# An antibody Fv against a bacterial DUF309 protein

The target was a bacterial protein containing DUF309, a domain of unknown function. Its site was largely helical, with acidic side chains, exposed hydrophobic patches and a basic edge.

Target sequence: MNEQKHAEFLEEFIECLNSKRYYDAHEALEHIWFPRRFEDSDEIRLLKGFINASVSFELEMKGREESSKKVWKNYIKYRQLLYKVDSPHLNMYHSIARYIDSVKI

Starting Fv: VH: QITLKESGPTLVKPTQTLTLTCTVSGFSLTDFRVHWIRQPPGKALEWLGVIRRKGDPLYNAAFMSRLTITKDNSKNQVVLTMNNMDPVDTATYYCARTQRVHRAFAYWGQGTLVTVSS VL: DIQMTQSPSSLSASVGDRVTITCKASQDVSMFAAWYQQKPGKAPKLLIYDADIRNTGVPDRFSGSGYGTDFTFTISSLQPEDIATYFCQQHFLSPGTFGQGTKLEIK

This is the structural model for those sequences.
Amino acid sequence: MNEQKHAEFLEEFIECLNSKRYYDAHEALEHIWFPRRFEDSDEIRLLKGFINASVSFELEMKGREESSKKVWKNYIKYRQLLYKVDSPHLNMYHSIARYIDSVKI
Amino acid sequence: QITLKESGPTLVKPTQTLTLTCTVSGFSLTDFRVHWIRQPPGKALEWLGVIRRKGDPLYNAAFMSRLTITKDNSKNQVVLTMNNMDPVDTATYYCARTQRVHRAFAYWGQGTLVTVSS
Amino acid sequence: DIQMTQSPSSLSASVGDRVTITCKASQDVSMFAAWYQQKPGKAPKLLIYDADIRNTGVPDRFSGSGYGTDFTFTISSLQPEDIATYFCQQHFLSPGTFGQGTKLEIK
Repeated sequence: MNEQKHAEFLEEFIECLNSKRYYDAHEALEHIWFPRRFEDSDEIRLLKGFINASVSFELEMKGREESSKKVWKNYIKYRQLLYKVDSPHLNMYHSIARYIDSVKI
Repeated sequence: QITLKESGPTLVKPTQTLTLTCTVSGFSLTDFRVHWIRQPPGKALEWLGVIRRKGDPLYNAAFMSRLTITKDNSKNQVVLTMNNMDPVDTATYYCARTQRVHRAFAYWGQGTLVTVSS
Repeated sequence: DIQMTQSPSSLSASVGDRVTITCKASQDVSMFAAWYQQKPGKAPKLLIYDADIRNTGVPDRFSGSGYGTDFTFTISSLQPEDIATYFCQQHFLSPGTFGQGTKLEIK
């Protein structure tokens, strides 16, 4: 996957989050994550973290608060990688993380 | 009423290309992704791939060298093409859909048995 | 990919018995496990999704439980029509992978 396509899926993820379409947000990131899921990479683990955040929001909308809290802990775990990832997309990851954290509050 | 129905040949010779069509009703292909899943006789279900709402496919790595999934939203059709068929590809082929509120396969076609033999 | 290891591979039970089938995921899938019934010559039928939610029209003798990696499917009182093969599936991440199945027979 080239860097332009990668950025397009990240932009789709952001748009889906803004529209509260969390199922679609999860799907957008799977386009990046799935082909690369076996890589030993902090960037791919961070993307898994963002998937978990989207699932947490989806579970809140379903009224599944206990399950949402458990999945949120996985996001918090992987979010720590934000400060270790070396990527041309790092600014977008910081923006995504700021948005996700603000929705929780 | 949500339905999915697989159609295509039931007998294919080794090395030939299989083409199956899933015709859907009761929902739009712009709203839901459709999966292809197969089951060799007496064996477990095998996920082949999915065509997403925007037309992007994802494939099982074991099949991606010979598998193509496409769709035509206006015809309500999802098409599976699998090249270089072998007797081990003999299976019942299903198309299936999730619900919007969960990702389990709530809707299945009846399936079509494809036999690959000389 | 996330492997689903199902046990037992087959079992035989009497009408009225409590039947339990287990599934273990190779990594955390949260609550996203499903259970299917498949009768010979038929497509799978979704019974349970999100670990413990019965699909519409599914009798209440069928139940599921679990979280993370360990999932259980139970038939509280086996009926003659429950002869089938049962499959678990994780539906957290693509590809939604299936267990090998449990063939259930009535004594």

All structures and effects on binding described here were computed, and none was measured. Binder residues carry the prefix H: or L: for the heavy or light chain, and target residues have no prefix. Numbering runs sequentially along each chain, without an antibody numbering scheme. Each design was made from the running best, initially the starting Fv, and compared with it.

## The heavy-chain loops and the acidic face

Design 1 combined H:R53K in CDR-H2 with L:S30G in CDR-L1 and was far inferior by the score. H:R53 had formed salt bridges with D24 and E27, while L:S30 had only grazed V71. The variant could not be placed reliably on the target, and neither mutation could be blamed individually.

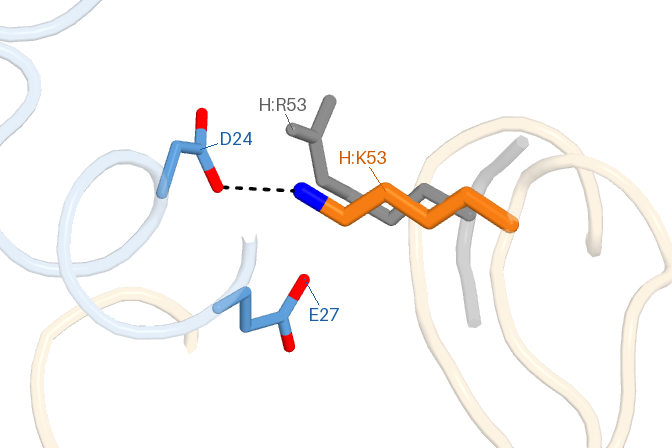
H:R53K beside D24 and E27, with the old side chain in gray, the new one in orange and target residues in blue. Only one of the repeated predictions is pictured each time, with dashes for its possible hydrogen bonds; only those that persist from model to model count as bonds in the text.

Design 2, H:V101Y in CDR-H3, left predicted binding essentially unchanged and was not kept. Valine and tyrosine both hydrogen-bonded to K62 through the backbone, an interaction that needs no particular side chain. Elsewhere, H:K54 stopped packing against E12.

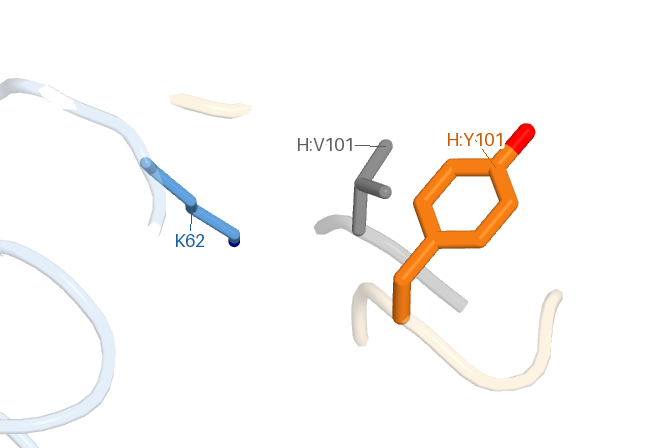
H:V101Y beside K62.

Design 3 carried H:R103P, L:Q27M and L:S94H, which together were predicted to impair binding severely. In CDR-H3, H:R103 had lain against Y23 and H26, hydrogen-bonded to H26 and paired with E58. L:S94 in CDR-L3 had bonded to E30 and touched F34, while L:Q27 in CDR-L1 scarcely reached K48. No dependable binding geometry emerged. Proline cannot reproduce arginine's polar contacts, although its share of the loss was unresolved.

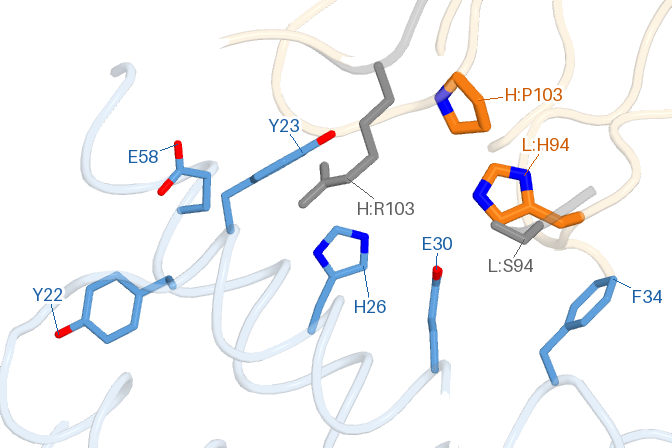
L:S94H and H:R103P with Y23, H26, E30, F34 and E58.

In design 4, H:R53Y and H:R103T were predicted to destabilize the complex greatly. The Fv's position became uncertain, plausibly because neutral residues had replaced the arginines that complemented D24, E27 and E58.

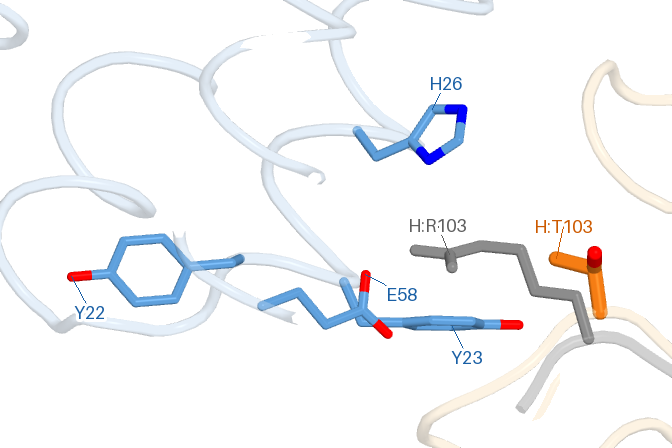
H:R103T, superimposed on the earlier design's pose, with Y22, Y23, H26 and E58.

Design 5 introduced H:D56R in CDR-H2, and predicted binding was sharply reduced. The aspartate had rested against H31, whereas the arginine variant gave no trustworthy pose. A long cation may have been unwelcome near the target's K5.

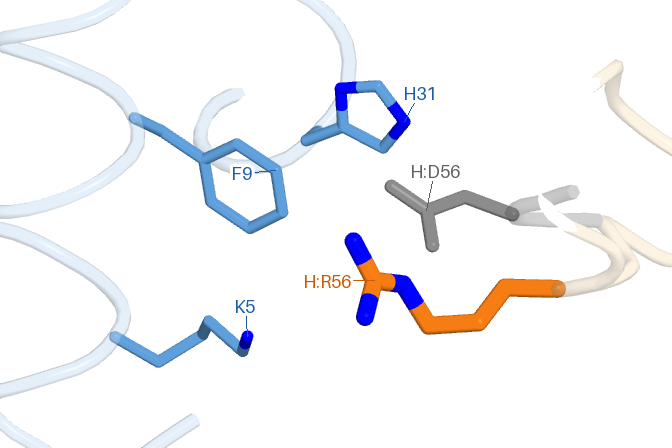
H:D56R with K5, F9 and H31.

## The hydrophobic patches and neighbouring loops

Design 6, L:M31I in CDR-L1, was predicted to improve binding and became the running best. Methionine had packed against L59 and R64, while isoleucine met K70 and V71 in this model. The branched, less flexible side chain may have settled more readily on this partly nonpolar surface.

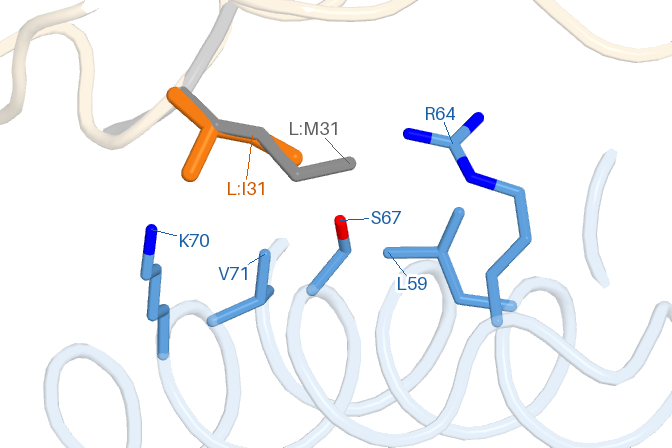
L:M31I, with the old binder superimposed on the new pose, near L59, R64, K70 and V71.

Design 7 paired H:V101Y with L:S94L and was far superior by the score, so both were carried forward. H:V101 had been packing against K62, and the tyrosine made backbone hydrogen bonds with Y23 and K62. L:L94 exchanged serine's hydrogen bond to E30 for a backbone one and packed against E30 as well as F34. H:R53 also gained a salt bridge to E12. Since H:V101Y alone had been neutral in the starting Fv, fuller packing by leucine was a plausible contributor, but the mutations may have cooperated.

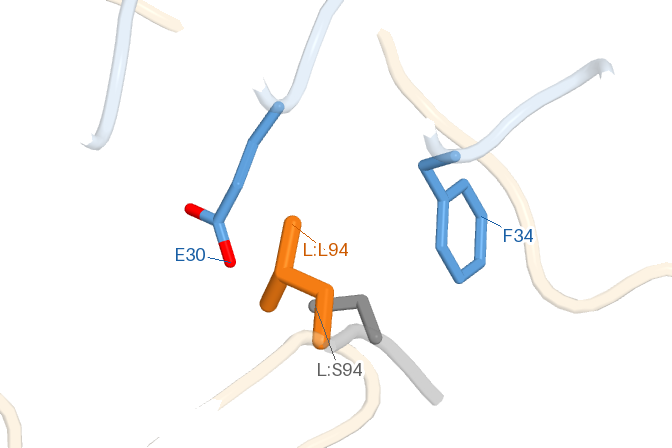
L:S94L beside E30 and F34.

Design 8, with H:R53K, H:R100P and H:Y101G, was predicted to be tolerated but did not displace the running best. Lysine retained the salt bridge to D24 and gave up those to E12 and E27. Proline lost a marginal contact with Y23, and glycine kept the backbone bond to K62 but not to Y23. The lost contacts appeared dispensable in this setting.

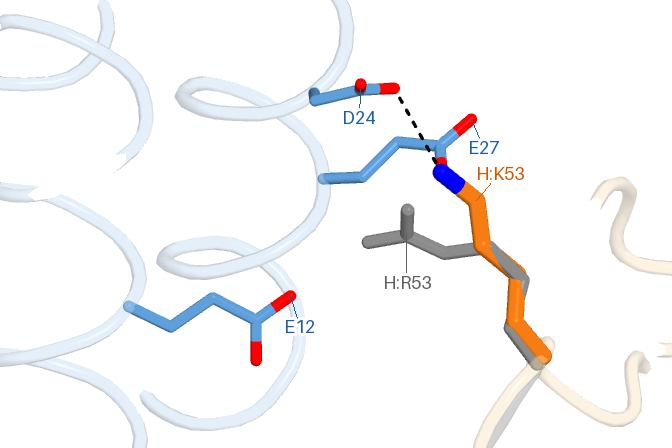
H:R53K with E12, D24 and E27.

Design 9 combined L:D52Y, L:F92I and L:P95W, a set predicted to be highly damaging. L:D52 in CDR-L2 had paired with R64. In CDR-L3, L:F92 had covered V55 and made a backbone bond with H26, and L:P95 had rested on F34. Tryptophan may have crowded the F34 patch, but without a reliable pose the cause remained open.

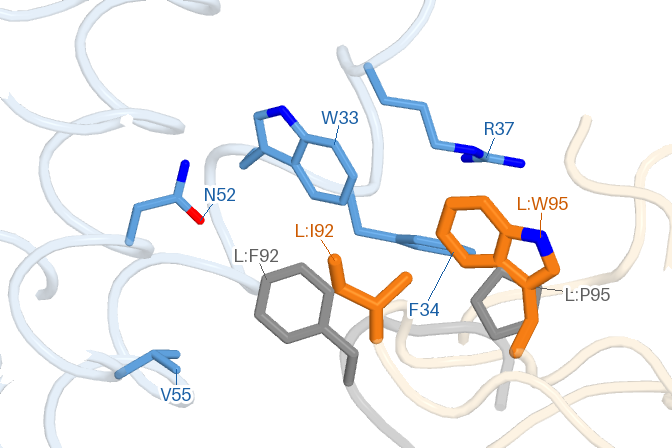
L:P95W and L:F92I with W33, F34, R37, N52 and V55.

## The flanks around K5 and R64

With H:D56E, design 10 showed no appreciable change in predicted binding and was set aside. Glutamate preserved the salt bridge to K5 and the packing against F9 that aspartate made in the running best. An added backbone hydrogen bond with H31 brought no evident benefit.

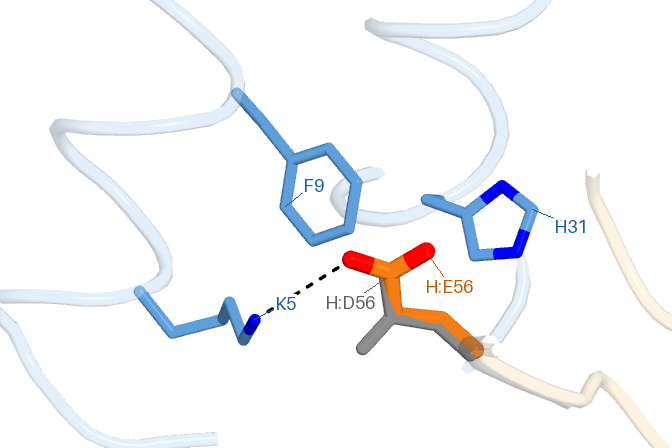
H:D56E with K5, F9 and H31.

Design 11, L:D52W, was predicted to impair binding strongly. Tryptophan lay against R64 in place of the salt bridge, and nearby L:D50 lost its backbone hydrogen bond with R64. Packing alone apparently could not replace polar interactions with this arginine.

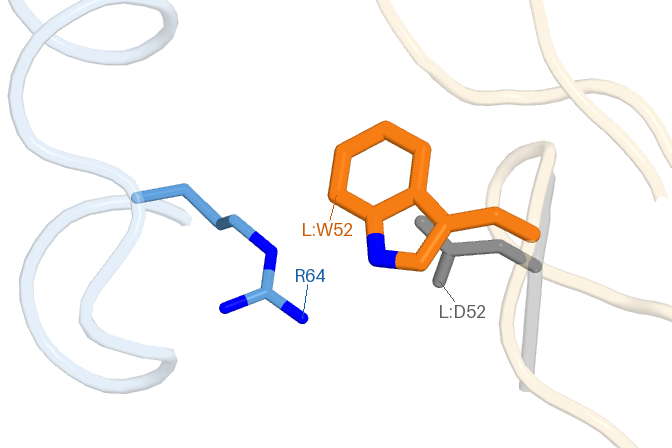
L:D52W beside R64.

In design 12, H:Y101K was predicted to be tolerated, without an advantage that would carry it forward. The backbone bond with K62 survived and that with Y23 did not, again suggesting that the aromatic ring was optional.

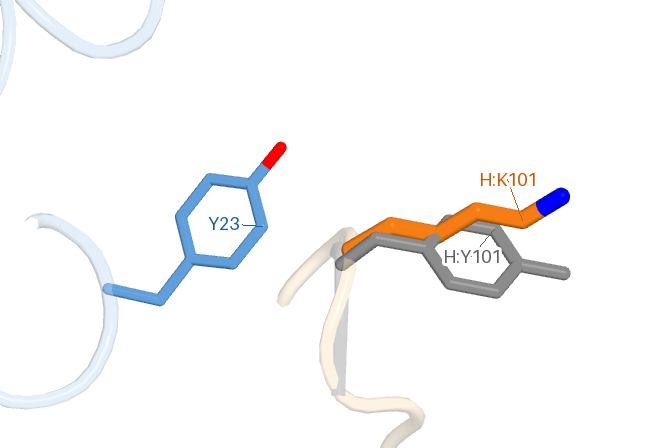
H:Y101K beside Y23.

Design 13 brought together H:D56I, H:R100K and L:F32L, leaving predicted binding about level and the running best in place. Isoleucine gave up the K5 salt bridge but packed against F9 and H31, and H:K100, like the arginine, only brushed Y23. In CDR-L1, phenylalanine's packing against V55, E58 and L59 dwindled to light contact with V55 and L59. The H:R53 bridge to E12 disappeared, as did the backbone bonds of L:D50 with R64 and L:L94 with E30. New contacts, from H:R103 to the Y23 backbone and from L:I31 to S67, may have compensated.

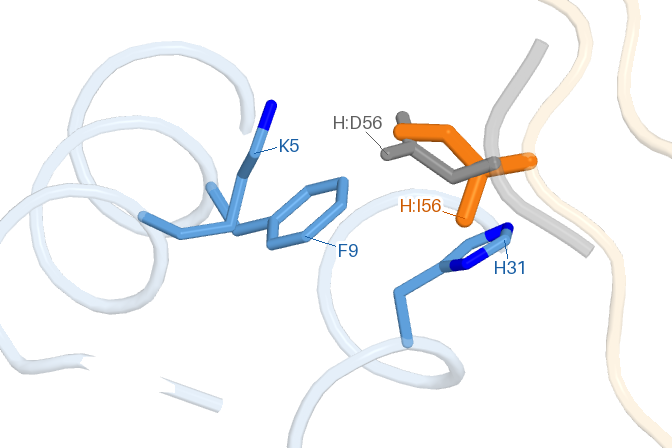
H:D56I with K5, F9 and H31.

## The helical surface from Y23 to H31

Design 14 joined H:R52K in CDR-H2 to L:D50G in CDR-L2, and predicted binding was greatly reduced. H:R52 had paired with E12 and packed against F9 and H31, whereas lysine packed against and hydrogen-bonded to E27 and H31. Glycine lost aspartate's salt bridge to K62 and its backbone bond with R64. Also lost were the H:R53 bridge to E12 and the backbone bonds of L:F92 with H26 and L:L94 with E30. Removing an acid from the basic edge was a plausible cause, though it was not tested alone.

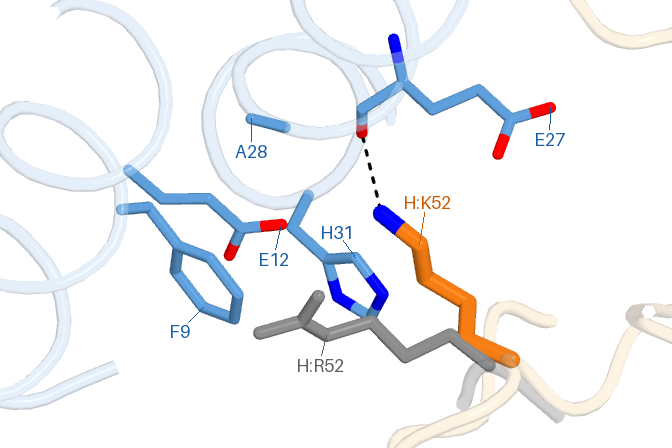
H:R52K with F9, E12, E27 and H31.

Design 15, comprising H:R52S, H:R53K and H:H102V, was predicted to be advantageous and became the running best. Serine relinquished F9 and E12 and hardly reached H31, while lysine kept only the D24 salt bridge. In CDR-H3, valine made a backbone hydrogen bond with Y23, which histidine had merely skimmed. H:L58 gained packing against E30, although the L:F92 and L:L94 backbone bonds were lost. Smaller side chains may have let the loops seat more comfortably, but the contacts did not clearly explain the gain.

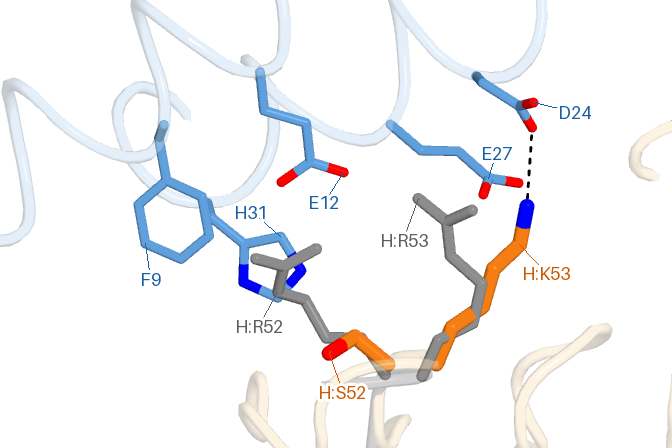
H:R53K and H:R52S with F9, E12, D24, E27 and H31.

Design 16 added H:S52N, H:D56L and L:D52Y, was roughly equal by the score and was not retained. Asparagine packed against and hydrogen-bonded to H31, and leucine kept the F9 contact without the K5 salt bridge. Tyrosine replaced the ion pair at R64 with packing and a hydrogen bond, while L:D50 lost its backbone bond there. Tyrosine's polar contact might explain why it fared differently from tryptophan, although the accompanying mutations could have masked a cost.

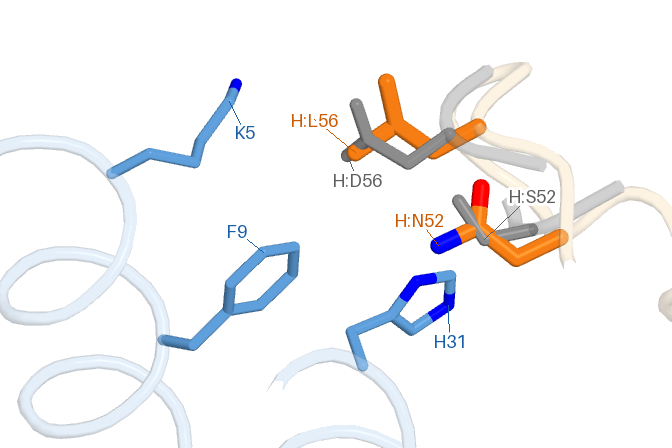
H:D56L and H:S52N with K5, F9 and H31.

Design 17 contained H:S52N alone, and predicted binding was practically unchanged. Firmer contact and a hydrogen bond with H31 offered no net advantage, perhaps because the amide had to shed water to make them. Serine stayed.

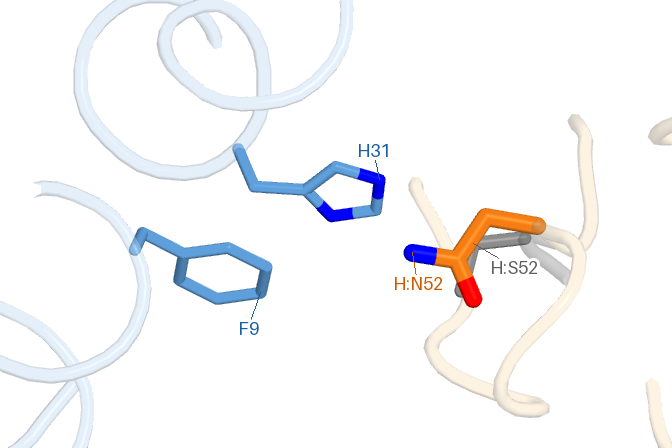
H:S52N beside F9 and H31.

Design 18, H:R103T, was predicted to destabilize the complex and was not kept. Threonine still touched Y23 but lost the bond to its backbone, the contacts with H26 and the E58 salt bridge. H:L58 also lost its packing against E30. New contacts from H:R33 and H:S52 to H31 and from H:D56 to K5 did not make up the difference, suggesting that arginine's reach and charge mattered.

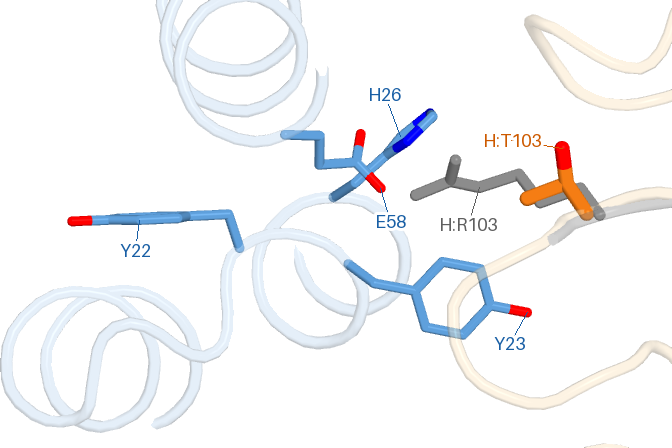
H:R103T with Y22, Y23, H26 and E58.

## The interface as a whole

The best of the series was design 15, which had a confidently modelled interface and was far superior to the start by the score. It carried H:R52S, H:R53K, H:V101Y, H:H102V, L:M31I and L:S94L.

Final Fv: VH: QITLKESGPTLVKPTQTLTLTCTVSGFSLTDFRVHWIRQPPGKALEWLGVISKKGDPLYNAAFMSRLTITKDNSKNQVVLTMNNMDPVDTATYYCARTQRYVRAFAYWGQGTLVTVSS VL: DIQMTQSPSSLSASVGDRVTITCKASQDVSIFAAWYQQKPGKAPKLLIYDADIRNTGVPDRFSGSGYGTDFTFTISSLQPEDIATYFCQQHFLLPGTFGQGTKLEIK

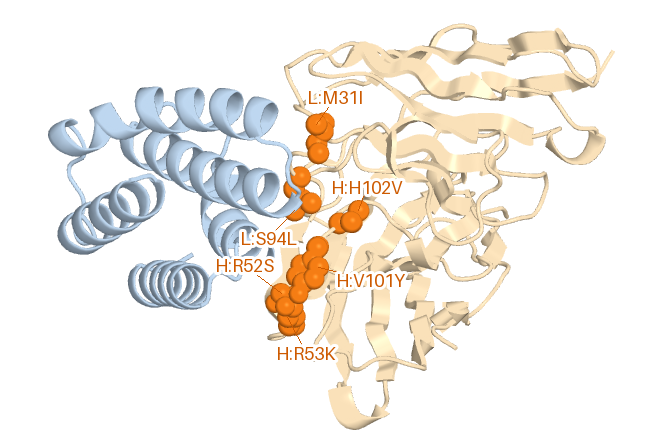
The final complex, with the target in pale blue, the binder in pale orange and side chains that differ from the start as orange spheres.

The predictions favored arginine at H:103, spanning Y23, H26 and E58, with further cations along the acidic face: H:R33 at E27 and E30, H:K53 at D24 and H:K54 at E12. On the basic edge they favored aspartates at L:50 and L:52, opposite K62 and R64, although a hydrogen-bonding tyrosine at L:52 was tolerated in one combination.

Hydrophobic side chains completed the modelled interface. Leucine at L:94 joined H:W47, H:L58 and L:P95 around F34, while L:F32 and L:F92 covered V55. Isoleucine was preferred to methionine at L:31 and lay against L59 and R64 in the final model. H:101, acting mainly through its backbone, accepted varied residues, serine or asparagine sufficed at H:52, and H:56 accepted an acid or, alongside other mutations, an aliphatic residue.

The predictions argued against shortening H:R103, placing arginine at H:56 or tryptophan at L:52, and, less certainly, removing the acid at L:50. They also gave no reason to pursue extra hydrogen bonds to H31 for their own sake.